A nanobody against a 2Fe-2S ferredoxin, mutant by mutant

The surface this nanobody covered, on a 2Fe-2S ferredoxin from Rhodospirillaceae, was a patch of hydrophobic strand residues, bordered by polar loops and a short, charged stretch of helix. Every structure and binding effect here was computed rather than measured.

The target sequence: MPKIIFYKEQGMRTEIEVQPGQTLLEVAREHDIDIEGTCEGNLACATCHLIIDKDWSSKIPQATEDERDMLDLVNGLTVNSRLGCQIKVTDDLNGLIVFVPVAC

The starting nanobody: QVQLQESGGGLVQPGGSLRLSCAASGSFFGFYNMGWYRQAPGKQREQVATIDFKGDLTYADSVKGRFTISRDNAKNTVYLQMNSLKPEDTAVYYCNAESRVEGGPGAESWGQGTQVTVSS

Here is the predicted structure of the unmutated complex.
């Protein structure tokens, strides 16, 4: 099972073994990782903001135009910012490093 | 685009100790690789110690066992504890930050430096 590694700004690290097919948002919620607000996973809000480690960003499908438009609403946007509801875990993402920003 | 400010330098006798601090301002401090570098007059800047976002440490051979790098993400601060100081440790010490979450020119920042002088 692929492992996903979440880092929070205060240095907390959580390593989670994940069934392929779950989104990063679903994984975070099932394991009580604080993501800002309540996002329903339908690209209707920008509250599932996660940041992909720069060494991993090229290994994940690029954001769609719709996702990029929603990301424009995010405070603290970076070049590697994504919405967690838009990234499905696959076997080739084993070891993926994801940063969880502090809500504004 | 973190901004860095070093402090804690000064004049100390050989065998003495100093603790350098590097205060960071800006977002995402916990997602930065941090490091201390030094430059003596007429010499190239050299790596002294690093601590990455995972907490993994490196040290230059010349300082192993004498210097300790640490970070406090709650205070946005990196420290360098320098023990058993030698005259050859005399240099300007610089703090460096490298972002894991940003790219381009703003991905790396340097402080202004703090002078450490080890002399009797």
């Amino acid at each position: 099972m692929p492992k996903i590694i979440f880092y929070k700004e205060q240095g907390m690290r959580t390593e989670i073994e994940v069934q392929p097919g779950q989104t990063l948002l679903e994984v975070a919620r099932e394991h009580d990782i604080d993501i800002e607000g309540t996002c329903e996973g339908n690209l209707a809000c920008a509250t599932c903001h996660l940041i992909i480690d720069k060494d991993w960003s090229s290994k994940i499908p690029q954001a769609t135009e719709d996702e990029r438009d929603m990301l424009d609403l995010v405070n603290g946007l970076t070049v590697n910012s994504r919405l967690g509801c838009q990234i499905k875990v696959t076997d080739d993402l084993n070891g993926l490093i994801v940063f969880v920003p502090v809500a504004c | 685009q973190v901004q860095l400010q070093e402090s804690g330098g000064g004049l100390v006798q050989p065998g003495g100790s100093l603790r350098l601090s590097c205060a960071a301002s800006g977002s995402f401090f916990g997602f930065y690789n941090m490091g201390w570098y030094r430059q003596a007059p007429g010499k190239q800047r050299e790596q002294v110690a690093t601590i990455d976002f995972k907490g993994d440490l490196t040290y230059a051979d010349s300082v192993k066992g004498r210097f300790t790098i640490s970070r406090d993400n709650a205070k946005n601060t990196v420290y360098l504890q320098m023990n058993s100081l030698k005259p050859e440790d005399t240099a300007v010490y610089y703090c460096n930050a490298e972002s894991r979450v940003e790219g381009g020119p703003g991905a790396e920042s340097w402080g202004q430096g703090t002078q450490v002088t080890v002399s009797s």

Numbering runs sequentially along each chain, with no antibody scheme. Each mutant was compared with the best design so far, the reference, which at first was the starting nanobody.

We begin in CDR3 with V101A. The valine packed against the target's Ile51, Thr78 and Phe99, its backbone hydrogen-bonded to Thr78. According to the prediction, the mutant held the target no better or worse, and the reference stayed. Alanine kept only the Ile51 packing but added a backbone hydrogen bond to target Asn80, perhaps an even trade.

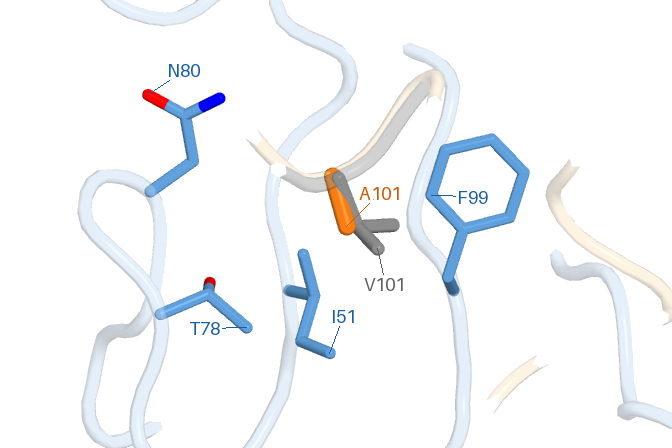
V101A near target Ile51, Thr78, Asn80 and Phe99, with the old side chain gray, the new one orange and target residues blue. Throughout, dashed lines are the polar contacts of just the one model drawn; the text counts only contacts that most of the models share.

F28Y, in CDR1, changed a ring that lay against target Ile51, Gly76 and Thr78. Computationally, this mutant bound better, and it became the reference. Tyrosine kept those contacts, reached target Glu9 and Pro101, and hydrogen-bonded to the Gly76 backbone. Its hydroxyl probably anchored the ring to the loop. Meanwhile, the binder's Val101 gained a backbone bond to target Asn80, and framework contacts with target Gln10 disappeared.

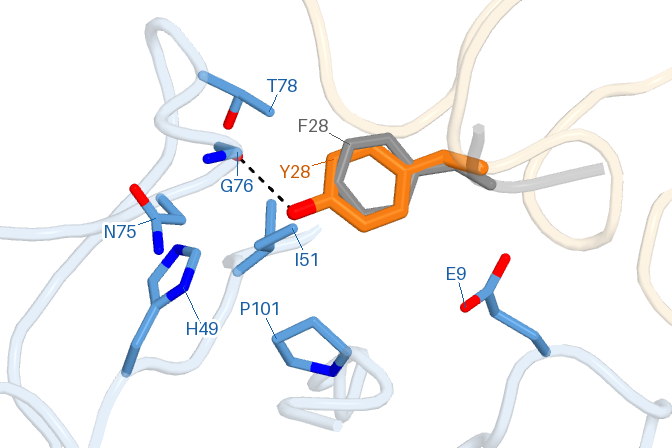
F28Y among target Glu9, Ile51, Gly76, Thr78 and Pro101.

R100K/E102N altered two CDR3 residues. The arginine formed salt bridges with target Asp53 and Asp55 and packed on Lys54 and Phe99, while the glutamate rested on target Thr78. With both mutations, predicted binding fell sharply. Yet lysine kept both salt bridges, losing the Lys54 packing, and asparagine still touched Thr78. The contacts hardly explained so large a drop, and either mutation could have caused it.

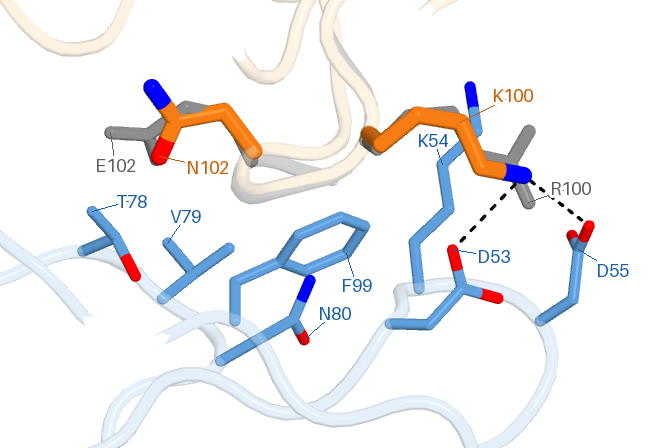
R100K/E102N beside target Asp53, Lys54, Asp55, Thr78 and Phe99.

V101A came next on the Tyr28 background, where the valine again touched target Ile51, Thr78 and Phe99. The prediction left the binder's hold about the same, and valine stayed. Alanine lost Phe99 but added a backbone-to-backbone bond with target Asn80, suggesting that main-chain bonding could make up for a smaller side chain.

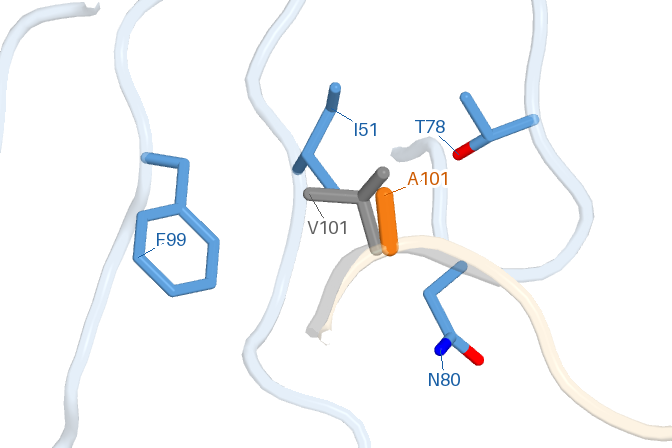
V101A near target Ile51, Thr78, Asn80 and Phe99.

E98Q neutralized a CDR3 glutamate that formed a salt bridge with the target's Lys54. In the calculation, the mutant bound comparably to the reference and was not kept. Glutamine made no steady target contact, so the bridge apparently contributed little, as is common for ion pairs exposed to water.

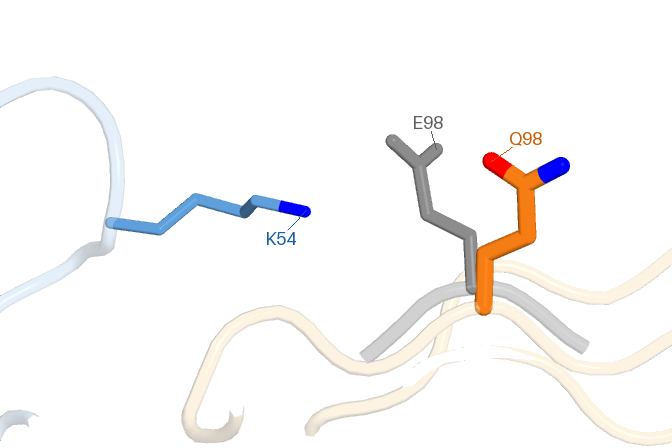
E98Q beside target Lys54.

F29I/F31K replaced two CDR1 rings. Phe29 only grazed target Glu9, whereas Phe31 packed against target Lys8, Glu9, Phe99 and Val100. Predicted binding went down steeply, and the mutant could not be placed on the target with confidence. Putting a charge where a ring had covered hydrophobic surface was a plausible cause, though the two mutations were not separated.

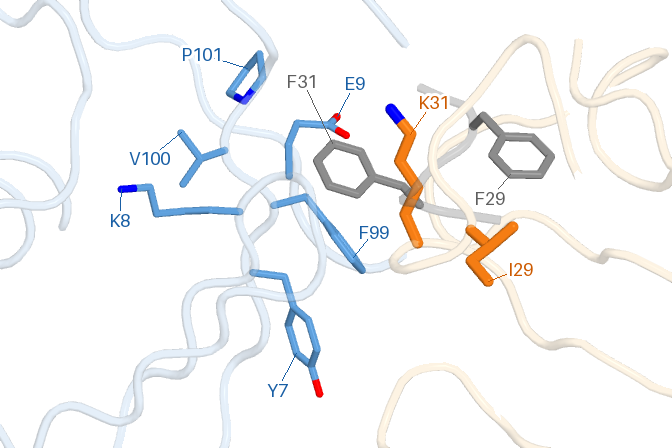
F29I/F31K near target Lys8, Glu9, Phe99 and Val100.

F31L/E102N exchanged that same Phe31 ring for leucine, along with the glutamate resting on target Thr78. According to the prediction, the pair made the binder far worse at holding the target. Leucine touched only target Phe99, asparagine had no steady contact, and the binder's Tyr28 lost target Gly76 and Thr78. Leucine may have been too small to replace a broad ring, but E102N could have shared the blame.

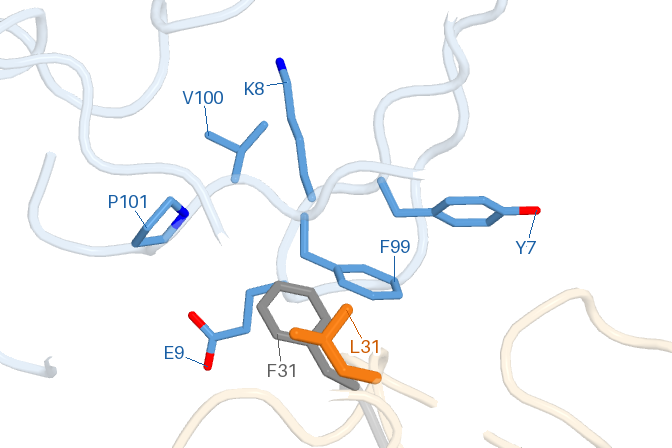
F31L, from F31L/E102N, near target Lys8, Glu9, Phe99 and Val100.

F53M/V101F involved CDR2, where Phe53 sat on target Tyr7, Ile97 and Phe99, and the CDR3 valine beside target Ile51, Thr78 and Phe99. Computationally, this mutant compared very unfavorably with the reference. Methionine lost Ile97, while the new phenylalanine lost Phe99 and the backbone bond to Thr78. The binder's Glu98 and Glu102 also lost their contacts, so the bulky ring may have displaced CDR3, on top of thinner packing at position 53.

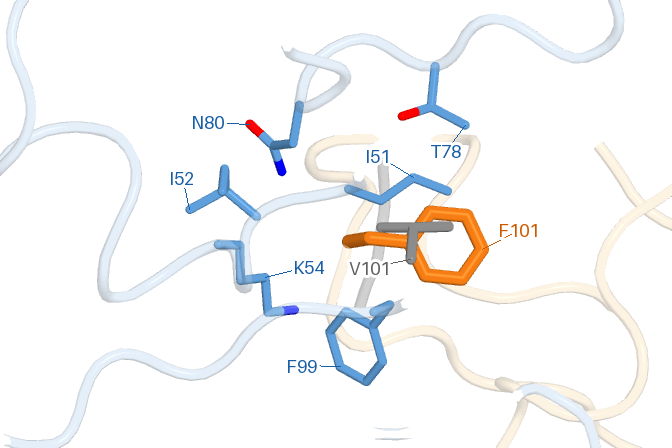
V101F, from F53M/V101F, near target Ile51, Thr78, Asn80 and Phe99.

Y28F/E98M removed the hydroxyl bonded to target Gly76 and the glutamate paired with target Lys54. With these applied, modelled binding went down. Phenylalanine lost that hydrogen bond and the packing on target Glu9 and Pro101, and methionine merely brushed Lys54. Since E98Q had given up the salt bridge harmlessly, undoing the tyrosine was the likelier cause.

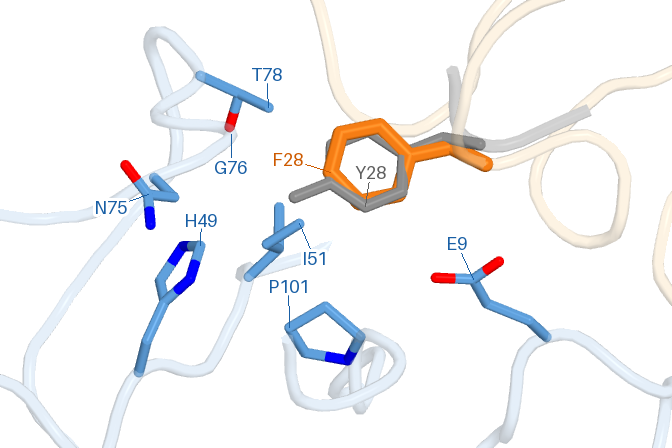
Y28F, from Y28F/E98M, among target Glu9, Ile51, Gly76, Thr78 and Pro101.

F53N changed only the CDR2 ring lying on target Tyr7, Ile97 and Phe99. The predicted hold on the target became far weaker. Asparagine scarcely reached Tyr7 and Phe99, and the binder's Val101 lost its packing on target Thr78. A short, polar amide presumably could not cover this hydrophobic patch.

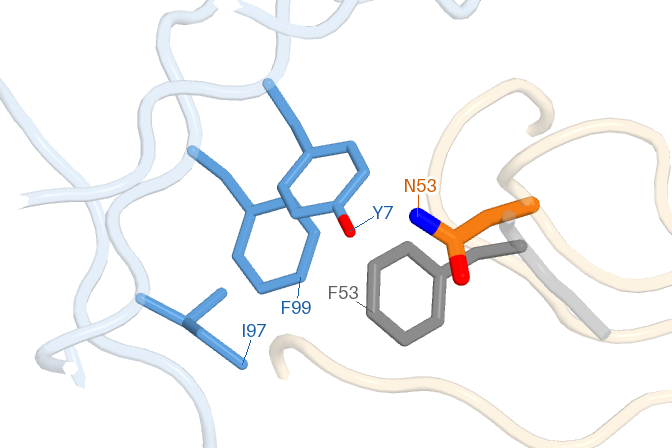
F53N facing target Tyr7, Ile97 and Phe99.

F31R/S99I replaced the ring against target Lys8, Glu9, Phe99 and Val100, and a CDR3 serine whose backbone hydrogen-bonded to target Lys54. Computationally, the mutant bound far worse than the reference, with no reliable bound arrangement. A positive charge at position 31 was again suspect, although a branched isoleucine might also have disturbed CDR3.

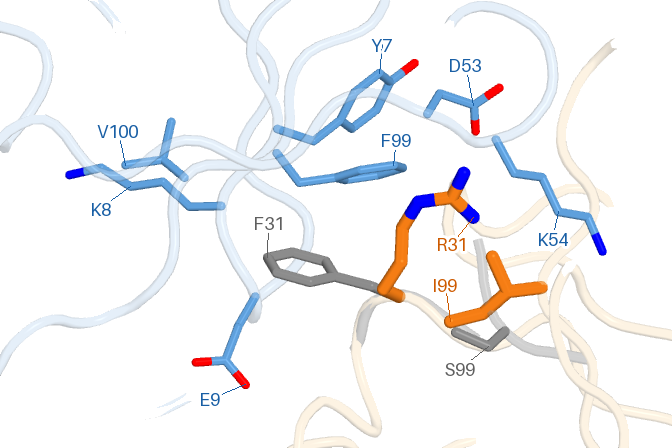
F31R/S99I laid onto the reference's pose, near target Lys8, Glu9, Lys54, Phe99 and Val100.

E102L/G103T changed the glutamate on target Thr78 and a glycine that just grazed target Val79. With both in place, predicted binding declined. Leucine still packed on Thr78 and threonine reached target Lys54, but the binder's Val101 lost its Thr78 packing. The loop may have shifted, through either mutation.

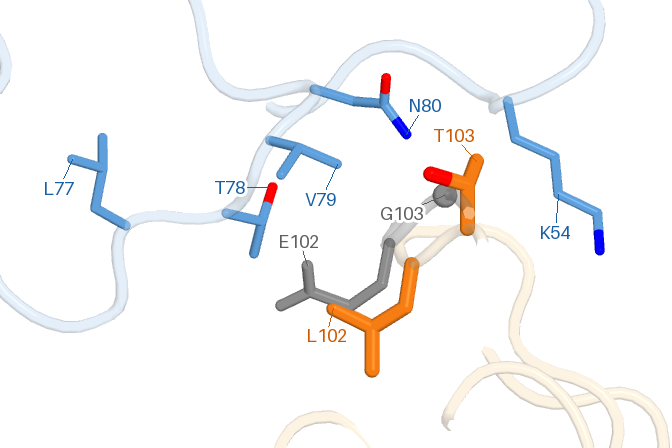
E102L/G103T near target Lys54, Thr78 and Val79.

E102F swapped that glutamate on target Thr78 by itself. According to the prediction, it made the binder worse at holding the target. The ring still packed on Thr78, so the contacts offered no explanation. Perhaps this loop edge simply suited a charged side chain better.

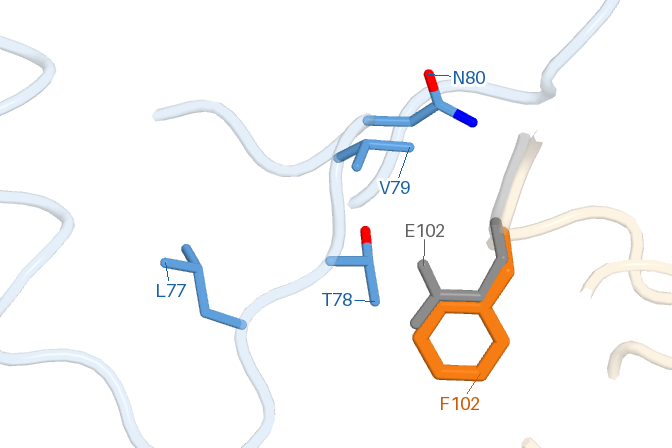
E102F near target Leu77, Thr78, Val79 and Asn80.

R100D reversed the charge of the arginine that bridged target Asp53 and Asp55. The mutant's computed binding was far below the reference's, and no trustworthy complex emerged. A short, acidic side chain facing two aspartates would be expected to turn attraction into repulsion.

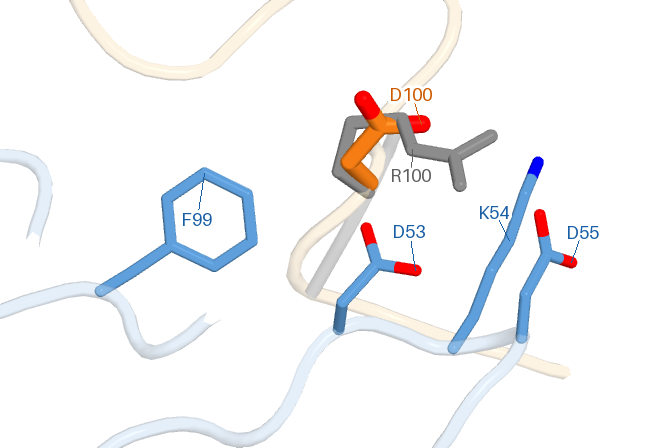
R100D near target Asp53, Lys54, Asp55 and Phe99.

S99R lengthened the serine whose backbone bonded to target Lys54. With this mutation, modelled binding dropped. Arginine lost the hydrogen bond and hardly touched Lys54; its bulk, or its positive charge near the lysine, may have eased the loop away.

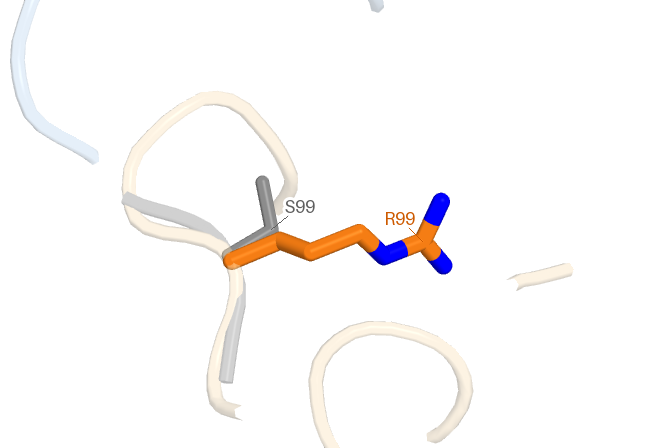
S99R, with no target residue close enough to be drawn.

F31M/F53Y altered two rings, the first on target Lys8, Glu9, Phe99 and Val100, the second on target Tyr7, Ile97 and Phe99. The prediction made this binder much worse at holding the target. Tyrosine kept all its predecessor's partners, whereas methionine touched only target Ile51 and Phe99, and the binder's Val101 let go of target Thr78. That pointed toward position 31, without clearing the new hydroxyl.

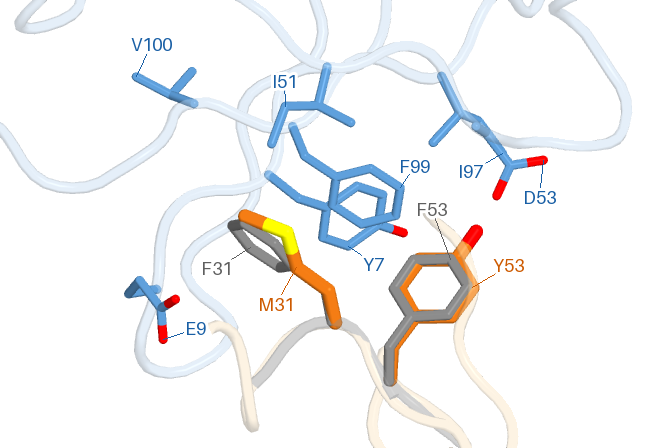
F31M/F53Y near target Tyr7, Glu9, Ile51, Ile97, Phe99 and Val100.

V101A/G103T combined changes to the valine on target Ile51, Thr78 and Phe99 and the glycine near target Val79. Computationally, the mutant bound favorably compared with the reference, and replaced it. Alanine again bonded backbone to backbone with target Asn80, while threonine only brushed target Lys54, Val79 and Asn80. The binder's Glu102 gained packing on Val79, and its Phe31 on Ile51. Alanine alone had made no difference, so threonine probably helped the loop settle, though it was never tried by itself.

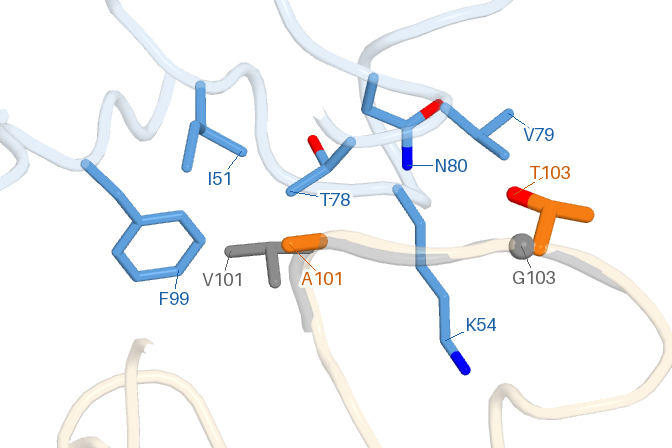
V101A/G103T near target Ile51, Lys54, Thr78, Val79 and Asn80.

M34L/T58N changed a CDR1 and a CDR2 residue, neither in steady contact with the target. Predicted binding stayed flat, and the reference stood. The new side chains made no steady contact either, and a few contacts lost elsewhere apparently mattered little.

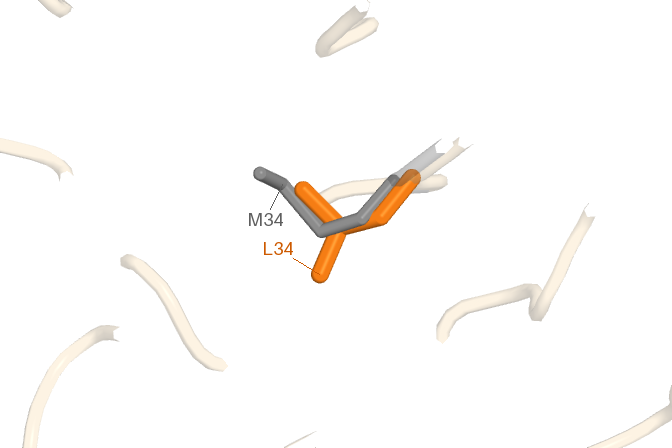
M34L, from M34L/T58N, with no target residue close enough to be drawn.

The best design overall therefore carried F28Y/V101A/G103T. It was predicted to bind far better than the starting nanobody, with moderate confidence in the modelled interface.

Its sequence: QVQLQESGGGLVQPGGSLRLSCAASGSYFGFYNMGWYRQAPGKQREQVATIDFKGDLTYADSVKGRFTISRDNAKNTVYLQMNSLKPEDTAVYYCNAESRAETGPGAESWGQGTQVTVSS

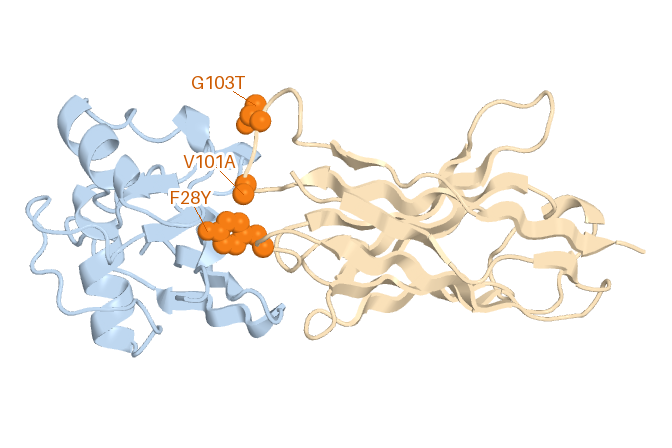
The final complex, with the target pale blue, the binder pale orange and side chains that differ from the start as orange spheres.

So what did this target want? The predictions favored three aromatic residues on the binder: tyrosine at 28, bonding to the backbone of target Gly76, and phenylalanines at 31 and 53, covering the hydrophobic surface around target Phe99. In CDR3 they favored serine at 99, arginine at 100 facing target Asp53 and Asp55, and glutamate at 102. Alanine at 101, its backbone bonded to target Thr78 and Asn80, was favored when paired with threonine at 103. The salt bridge from position 98 appeared dispensable.

The predictions argued against a small polar residue at 53, arginine at 99, an acid at 100 and a hydrophobic ring at 102. They also disfavored replacing Phe31 or putting a bulky ring at 101, although those changes were only seen alongside other mutations.